# Fitting a Minibinder to a Helical Face of a CopG Regulator

Our target is a CopG family transcriptional regulator from Nitrospira. The site is a long helical surface, with acidic residues near one end, followed by hydrophobic side chains interspersed with small and polar ones. Against it lies a 67-residue minibinder, two helices joined by a loop.

Here is the target: MPQTNVQVPVLMSPAQKRRLARKAKAANLTMGELLRQGGERFSPVEDDAALDQFARQVTKATQRAIQSIDRTLALVAQSEARIHALAKSLRGH

And here is the starting binder: SRRRLERMLRAAQRQYGSRRRAFAALLGSPADEHPEAHREAVSPSREAIGLSERLIAILRIRTARMS

This is the structural model for those sequences.
Amino acid sequence: MPQTNVQVPVLMSPAQKRRLARKAKAANLTMGELLRQGGERFSPVEDDAALDQFARQVTKATQRAIQSIDRTLALVAQSEARIHALAKSLRGH
Amino acid sequence: SRRRLERMLRAAQRQYGSRRRAFAALLGSPADEHPEAHREAVSPSREAIGLSERLIAILRIRTARMS
Repeated sequence: MPQTNVQVPVLMSPAQKRRLARKAKAANLTMGELLRQGGERFSPVEDDAALDQFARQVTKATQRAIQSIDRTLALVAQSEARIHALAKSLRGH
Repeated sequence: SRRRLERMLRAAQRQYGSRRRAFAALLGSPADEHPEAHREAVSPSREAIGLSERLIAILRIRTARMS
């Protein structure tokens, strides 16, 4: 198979490009060299077990947040109902 | 596998959208009668949204590498 270079266009904000250029200069690399090394070393959650653990953590945090929201909205609704009932009772006198 | 990652990504995106809407409802609710409960719901909800965004970003990267 022929071994030729391939271009990969990379869109980024002006601020992102500036940060990349500064890092490349500090490391004595071109921006292209830095991107190649960064892609080679990038290791997002690579282990399937670690990914599953993180997904479970996200689910648990989401469940806790929803329970807290539901409690708060229920307290607000209960307070509104008590105030409405009291106002109705006072009018009935 | 790629199919599993795609299912996880779609589920995470759906959950994220639903959670963004629930959080907006909390922020729009009156806090006057229960200010502490309102505050205590906001911080963990913001954290959960942030974690969901990170999970989606990771899943997008993993899925794209298998394409």

All the structures and binding outcomes here come from computation, not measurement. We compare each mutant with the parent sequence, meaning the best design up to that point.

## Along the binder's second helix and loop

We begin with L55V, which is predicted to destabilize the complex. In the parent sequence, binder L55 rests against target F54, A55 and V58; with valine, no reliable bound arrangement emerges. Valine is hydrophobic too, but it is shorter and less comfortable in a helix, so it may fill this patch poorly.

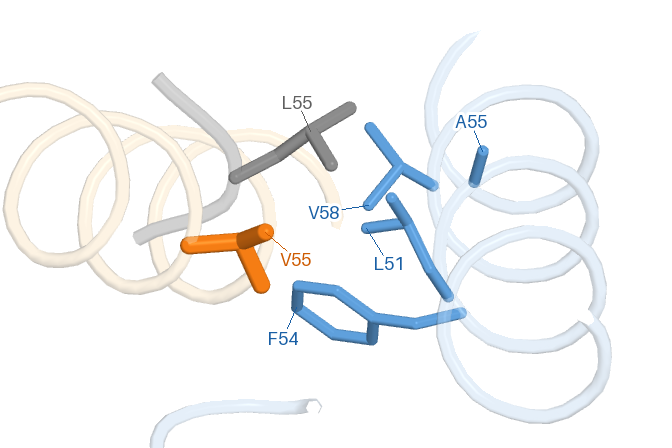
L55V, laid onto the parent's pose, with the old side chain gray, the new one orange, and target L51, F54, A55 and V58 blue. The close-ups each come from a single predicted structure, whose polar contacts are dashed; a bond that most other predictions lack is treated as absent in the text.

Farther along that helix, I61Y is expected to make little difference. The isoleucine only grazes target P44, and the tyrosine finds no lasting partner, so the ring seems to have little to work with. We keep I61.

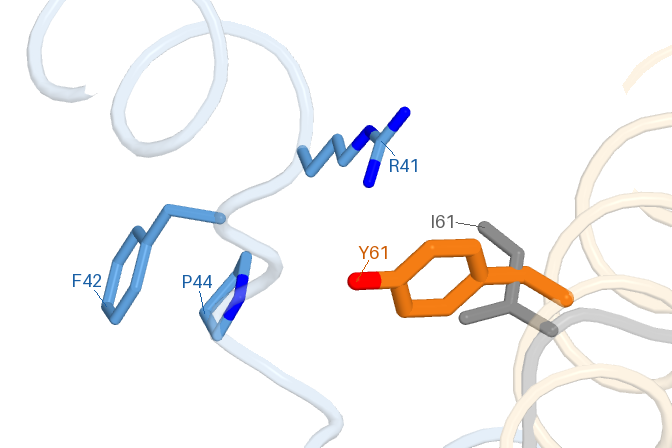
I61Y beside target R41, F42 and P44.

F23L+I58Y, one substitution in each helix, is predicted to diminish binding. Binder F23 just brushes target I69, while binder I58 lies against target V45 and F54. The mutant cannot be placed with confidence. Tyrosine might crowd that patch, but we cannot separate its effect from the loss of the ring at 23.

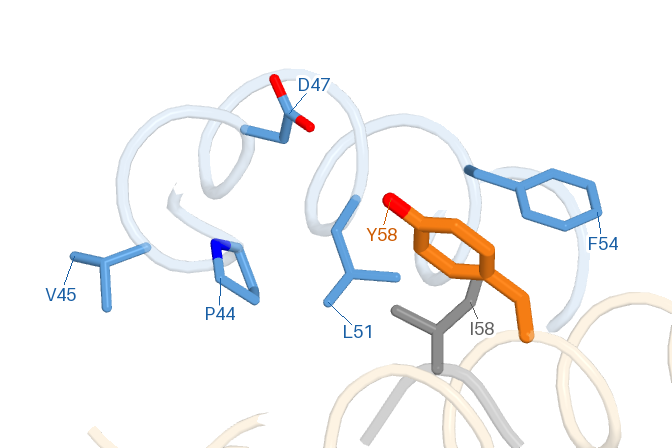
I58Y among target P44, V45, D47, L51 and F54.

The pair P30D+H38E is expected to hurt. In the parent, loop residue P30 sits on target V76, and binder H38 lightly touches target T72. The mutant's position is uncertain. A charge beside valine, a looser loop or the loss of histidine could each contribute.

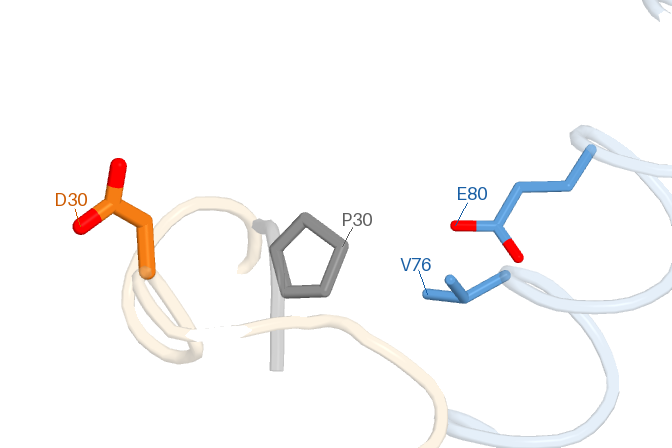
P30D, laid onto the parent's pose, near target V76 and E80.

With L59F, the prediction is a less stable complex. Binder L59, late in the second helix, meets target L51, and phenylalanine leaves us without a dependable pose. Perhaps a rigid ring cannot fit where the two leucines meet.

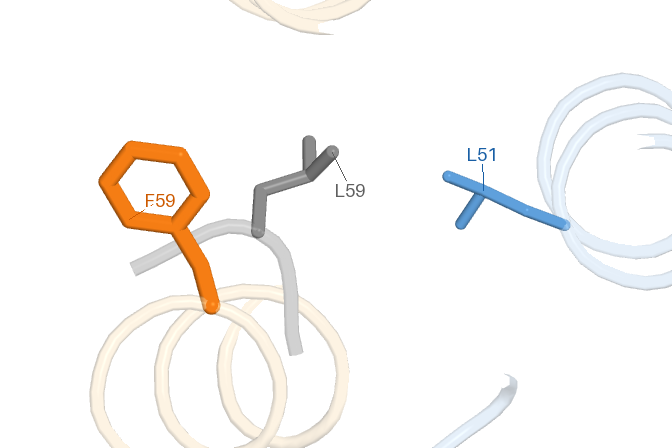
L59F, superimposed on the parent's pose, with target L51.

Early in the same helix, A41L is predicted to diminish binding. The binder's alanine sits directly against target S68, and the leucine mutant has no well-defined placement. Alanine lets helices approach closely, so a plausible reading is that there is little spare room here.

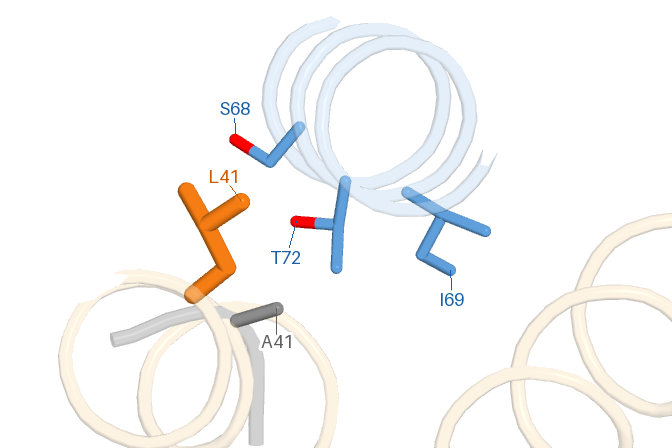
A41L facing target S68, I69 and T72.

R54L leaves predicted binding about where it was. Both side chains lean on target F54, arginine presumably through its hydrocarbon stem. Elsewhere, binder A22 and S45 pick up target I69, and binder A48 picks up target T62, yet these additions bring no clear benefit. R54 stays.

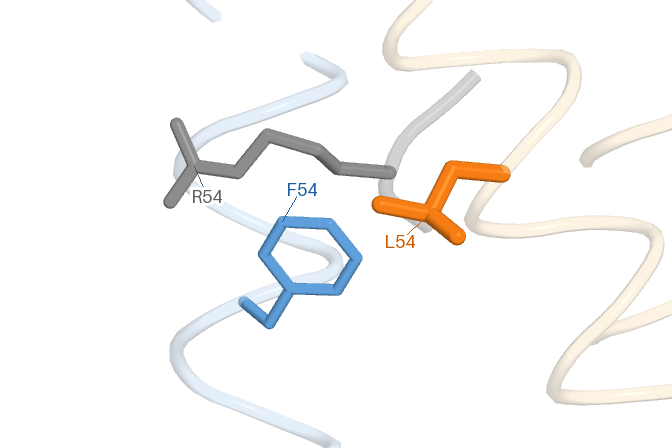
R54L next to target F54.

Combining L26R+A41L is expected to hurt. Binder L26, in the first helix, normally covers target I69 and T72, while binder A41 meets target S68. The mutant gives no trustworthy pose. Since A41L is already unfavorable alone, we learn little about the arginine.

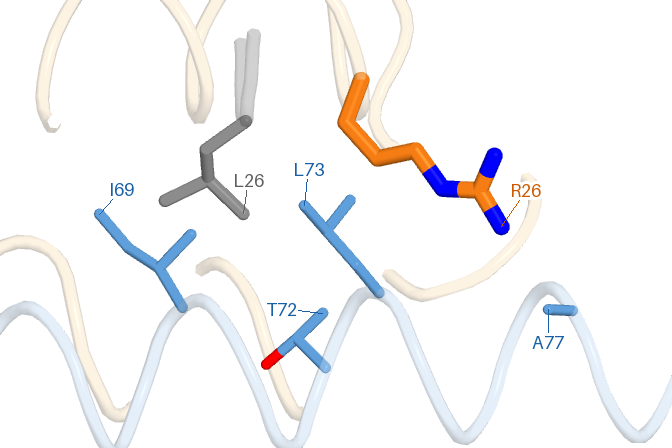
L26R, laid onto the parent's pose, with target I69, T72, L73 and A77.

H38S+R65Y, at opposite ends of the second helix, is predicted to destabilize the complex. It removes both the histidine that skims target T72 and the arginine that forms a salt bridge with target E46. Tyrosine cannot replace that charge, but with two substitutions and an unresolved pose, the cause remains open.

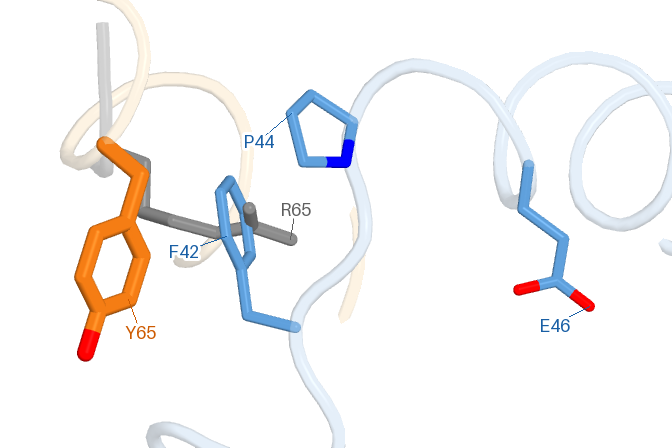
R65Y near target F42, P44 and E46.

For F23I+A41V, we get a prediction of diminished binding. The parent's F23 is at the fringe of target I69, and its A41 is against target S68; where the replacements sit is unclear. Valine's extra bulk would fit our idea of a tight space at 41, although F23I may also matter.

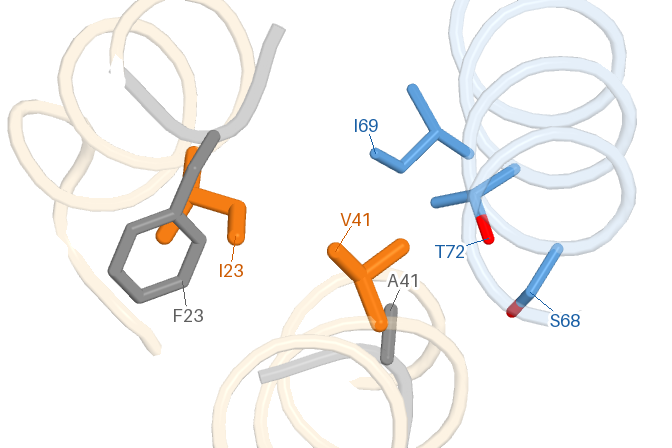
F23I+A41V with target S68, I69 and T72.

In the loop, H34D is expected to hurt. Binder H34 nestles against target L75 and V76, and hydrogen bonds to both target S79 and the L75 backbone. Aspartate yields no convincing bound structure. Short, charged and lacking a ring, it probably cannot supply that mix of packing and hydrogen bonding.

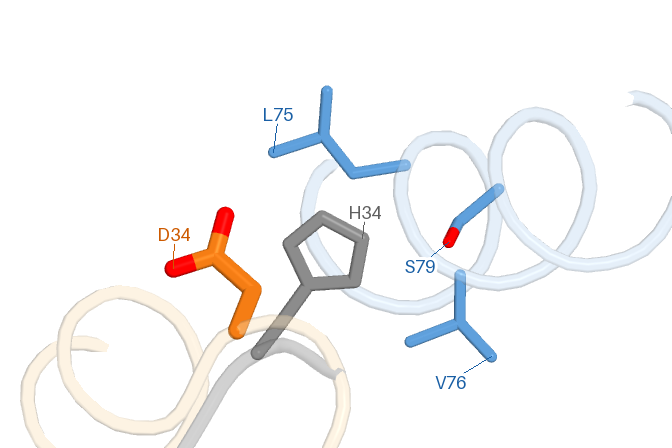
H34D beside target L75, V76 and S79.

## Around the middle of the site and its flanks

Now take P44L, which is predicted to stabilize the complex greatly. The binder's proline hardly reaches target A65, whereas leucine packs against it. Proline also lacks the backbone hydrogen that a regular helix uses, so the substitution may improve the second helix as well as the contact. Nearby, the backbone of binder A41 gains a hydrogen bond to target S68. The benefit comes even though binder E33 loses its hydrogen bond to target S79 and approaches the like charge of target E80. This mutant becomes the parent sequence.

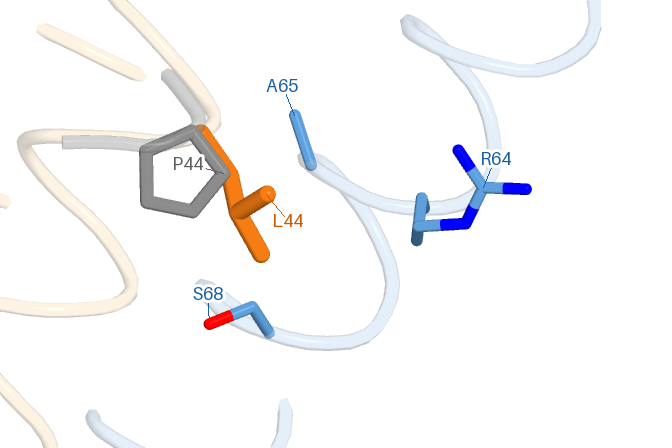
P44L opposite target R64, A65 and S68.

On that background, H38T is expected to hurt badly. Both residues make only glancing contact with target T72, so the local contacts do not explain it. Farther away, binder Q15 leaves target T62, and binder R62 loses a hydrogen bond to the backbone of target V45. The histidine may support the binder's shape indirectly.

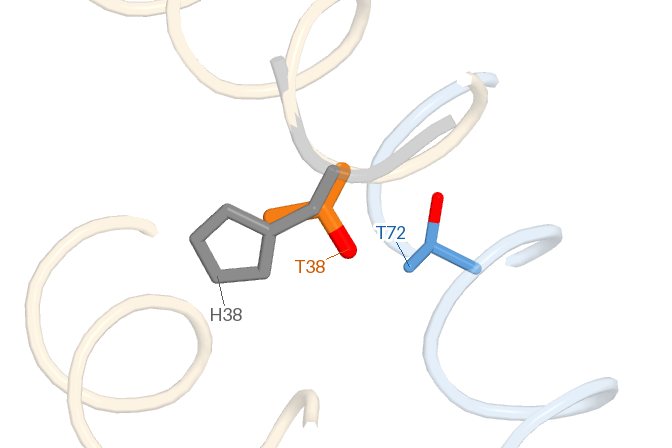
H38T near target T72, with the parent laid onto the mutant's pose.

L55W is predicted to diminish binding. Tryptophan keeps the leucine's contacts with target F54, A55 and V58 and adds target L51. However, binder M8 and L59 both lose that same residue, and binder R62 loses its bond to the target backbone. The large ring seems to displace its neighbors. Together with L55V, this suggests leucine is about the size that fits.

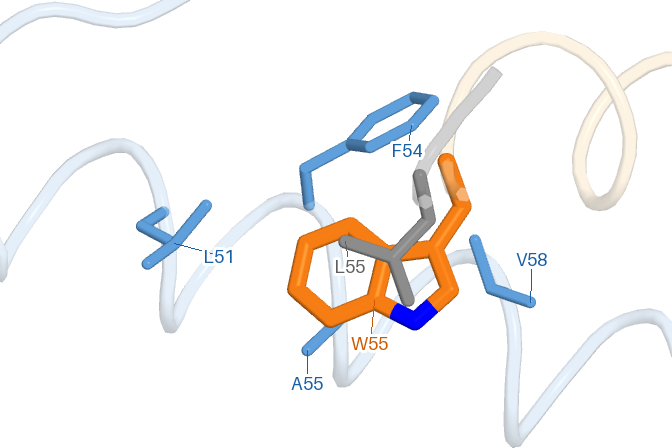
L55W among target L51, F54, A55 and V58.

## The first helix and the edges of the interface

With Q13E, we expect essentially unchanged binding. Neither glutamine nor glutamate at this first-helix position holds a contact with the target, which probably explains why the charge is tolerated. We retain Q13.

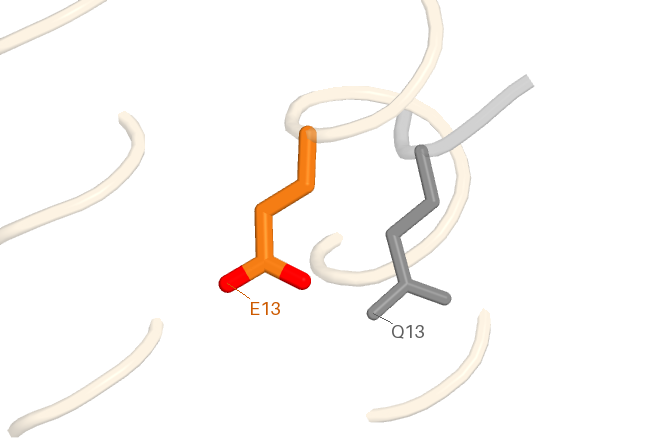
Q13E, with no target residue close enough to draw.

Near the end of the first helix, L26V is predicted to boost binding. Leucine touches target I69 and T72, while valine here keeps only I69, and binder P30 loses target V76. Meanwhile, binder Q15 gains both packing and a hydrogen bond with target T59. The smaller side chain may let the helix settle more favorably along its length. We carry V26 forward with L44.

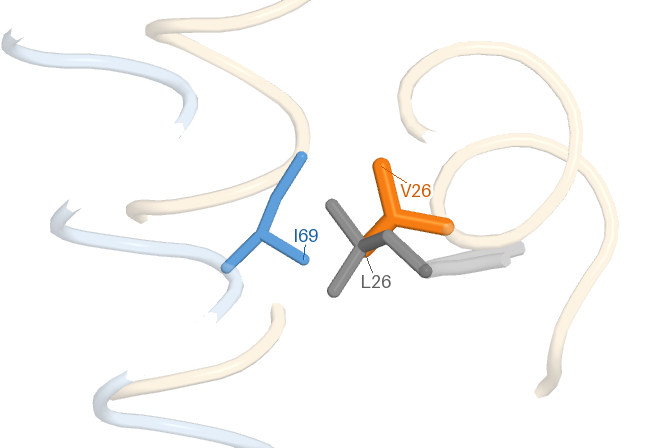
L26V beside target I69, with the parent laid onto the mutant's pose.

V26Q+R65W is predicted to destabilize the complex severely. Binder residue 26 moves from target I69 to L73. In the current parent, R65 lies against target R41 and F42 and hydrogen bonds to the R41 backbone; tryptophan holds no steady contact. The binder shifts, its R19 gaining target I69 and a salt bridge to target D70, while its M8 and Q15 lose target L51 and T59, respectively. Either substitution could drive that rearrangement.

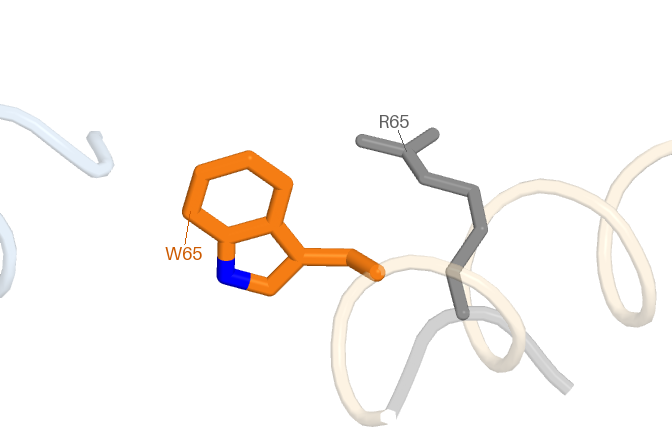
R65W, with the parent laid onto the mutant's pose and no target residue near enough to draw.

R19L+E33I is expected to help. In the first helix, arginine contacts target T62 and I66, and leucine keeps T62. In the loop, glutamate, which in this parent again hydrogen bonds to target S79, gives way to an isoleucine that only brushes target V76 and S79. Binder A22 gains target I69 and binder P30 recovers target V76, although binder Q15 loses target T62. Leucine may suit the threonine's methyl group, and removing a negative charge near target E80 may be useful, but neither effect is isolated. Both substitutions enter the parent sequence.

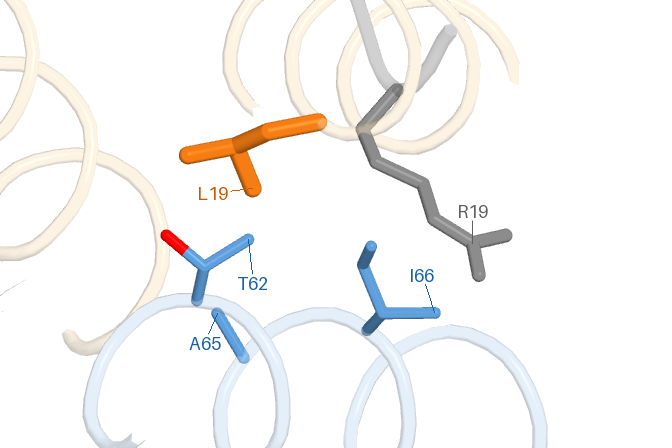
R19L with target T62, A65 and I66, the parent laid onto the mutant's pose.

Reversing a charge in the second helix, R54E is predicted neither to boost nor to diminish binding appreciably. Glutamate rests on target F54, just as arginine does and leucine did earlier. This contact apparently needs a few side-chain carbons and cares little about charge. We keep R54.

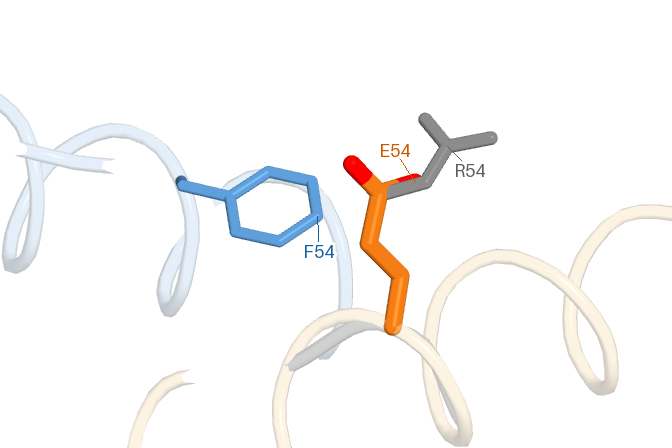
R54E against target F54, with the parent laid onto the mutant's pose.

## The interface as a whole

The best design of the series carries R19L+L26V+E33I+P44L and is predicted to bind far better than the starting binder.

Its sequence is: SRRRLERMLRAAQRQYGSLRRAFAAVLGSPADIHPEAHREAVSLSREAIGLSERLIAILRIRTARMS

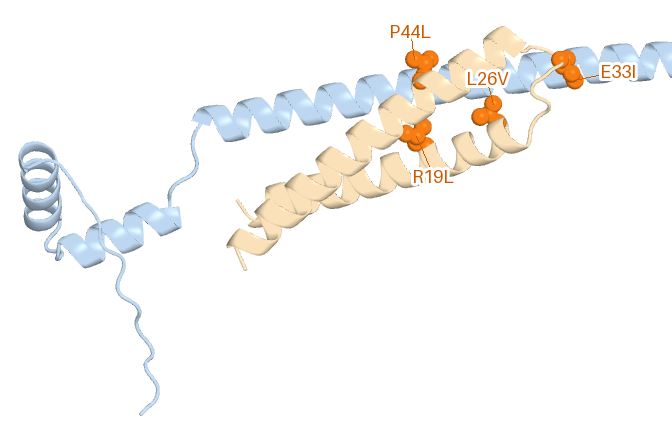
The whole final complex, with the target pale blue, the binder pale orange and the side chains that differ from the start as orange spheres.

So what does this target want? At the acidic end, the predictions favor a binder whose R4 and R62 pair with target D52 and D48. Next comes a hydrophobic cluster: binder M8 and L59 on target L51, and binder L51, L55 and I58 around target F54. Medium-sized side chains suit this cluster, with leucine preferred over valine or tryptophan at 55 and over phenylalanine at 59.

In the middle, the predictions favor a small alanine at binder 41, against target S68 and I69, and above all leucine in place of proline at binder 44, against target R64 and A65. The first helix supplies a polar Q15 for target T59, L19 for target T62, and compact A22 and V26 for target I69, with V26 also reaching target T72 in the final model.

Around the loop, they favor keeping binder P30 on target V76, binder H34 for its packing and hydrogen bonds, and binder H38 despite its slight contact. Binder positions 13, 54 and 61 tolerate the substitutions tried. What the predictions ask us to avoid is proline within the second helix, extra bulk at 41, aspartate at 34, threonine at 38, and large rings where leucines already fit.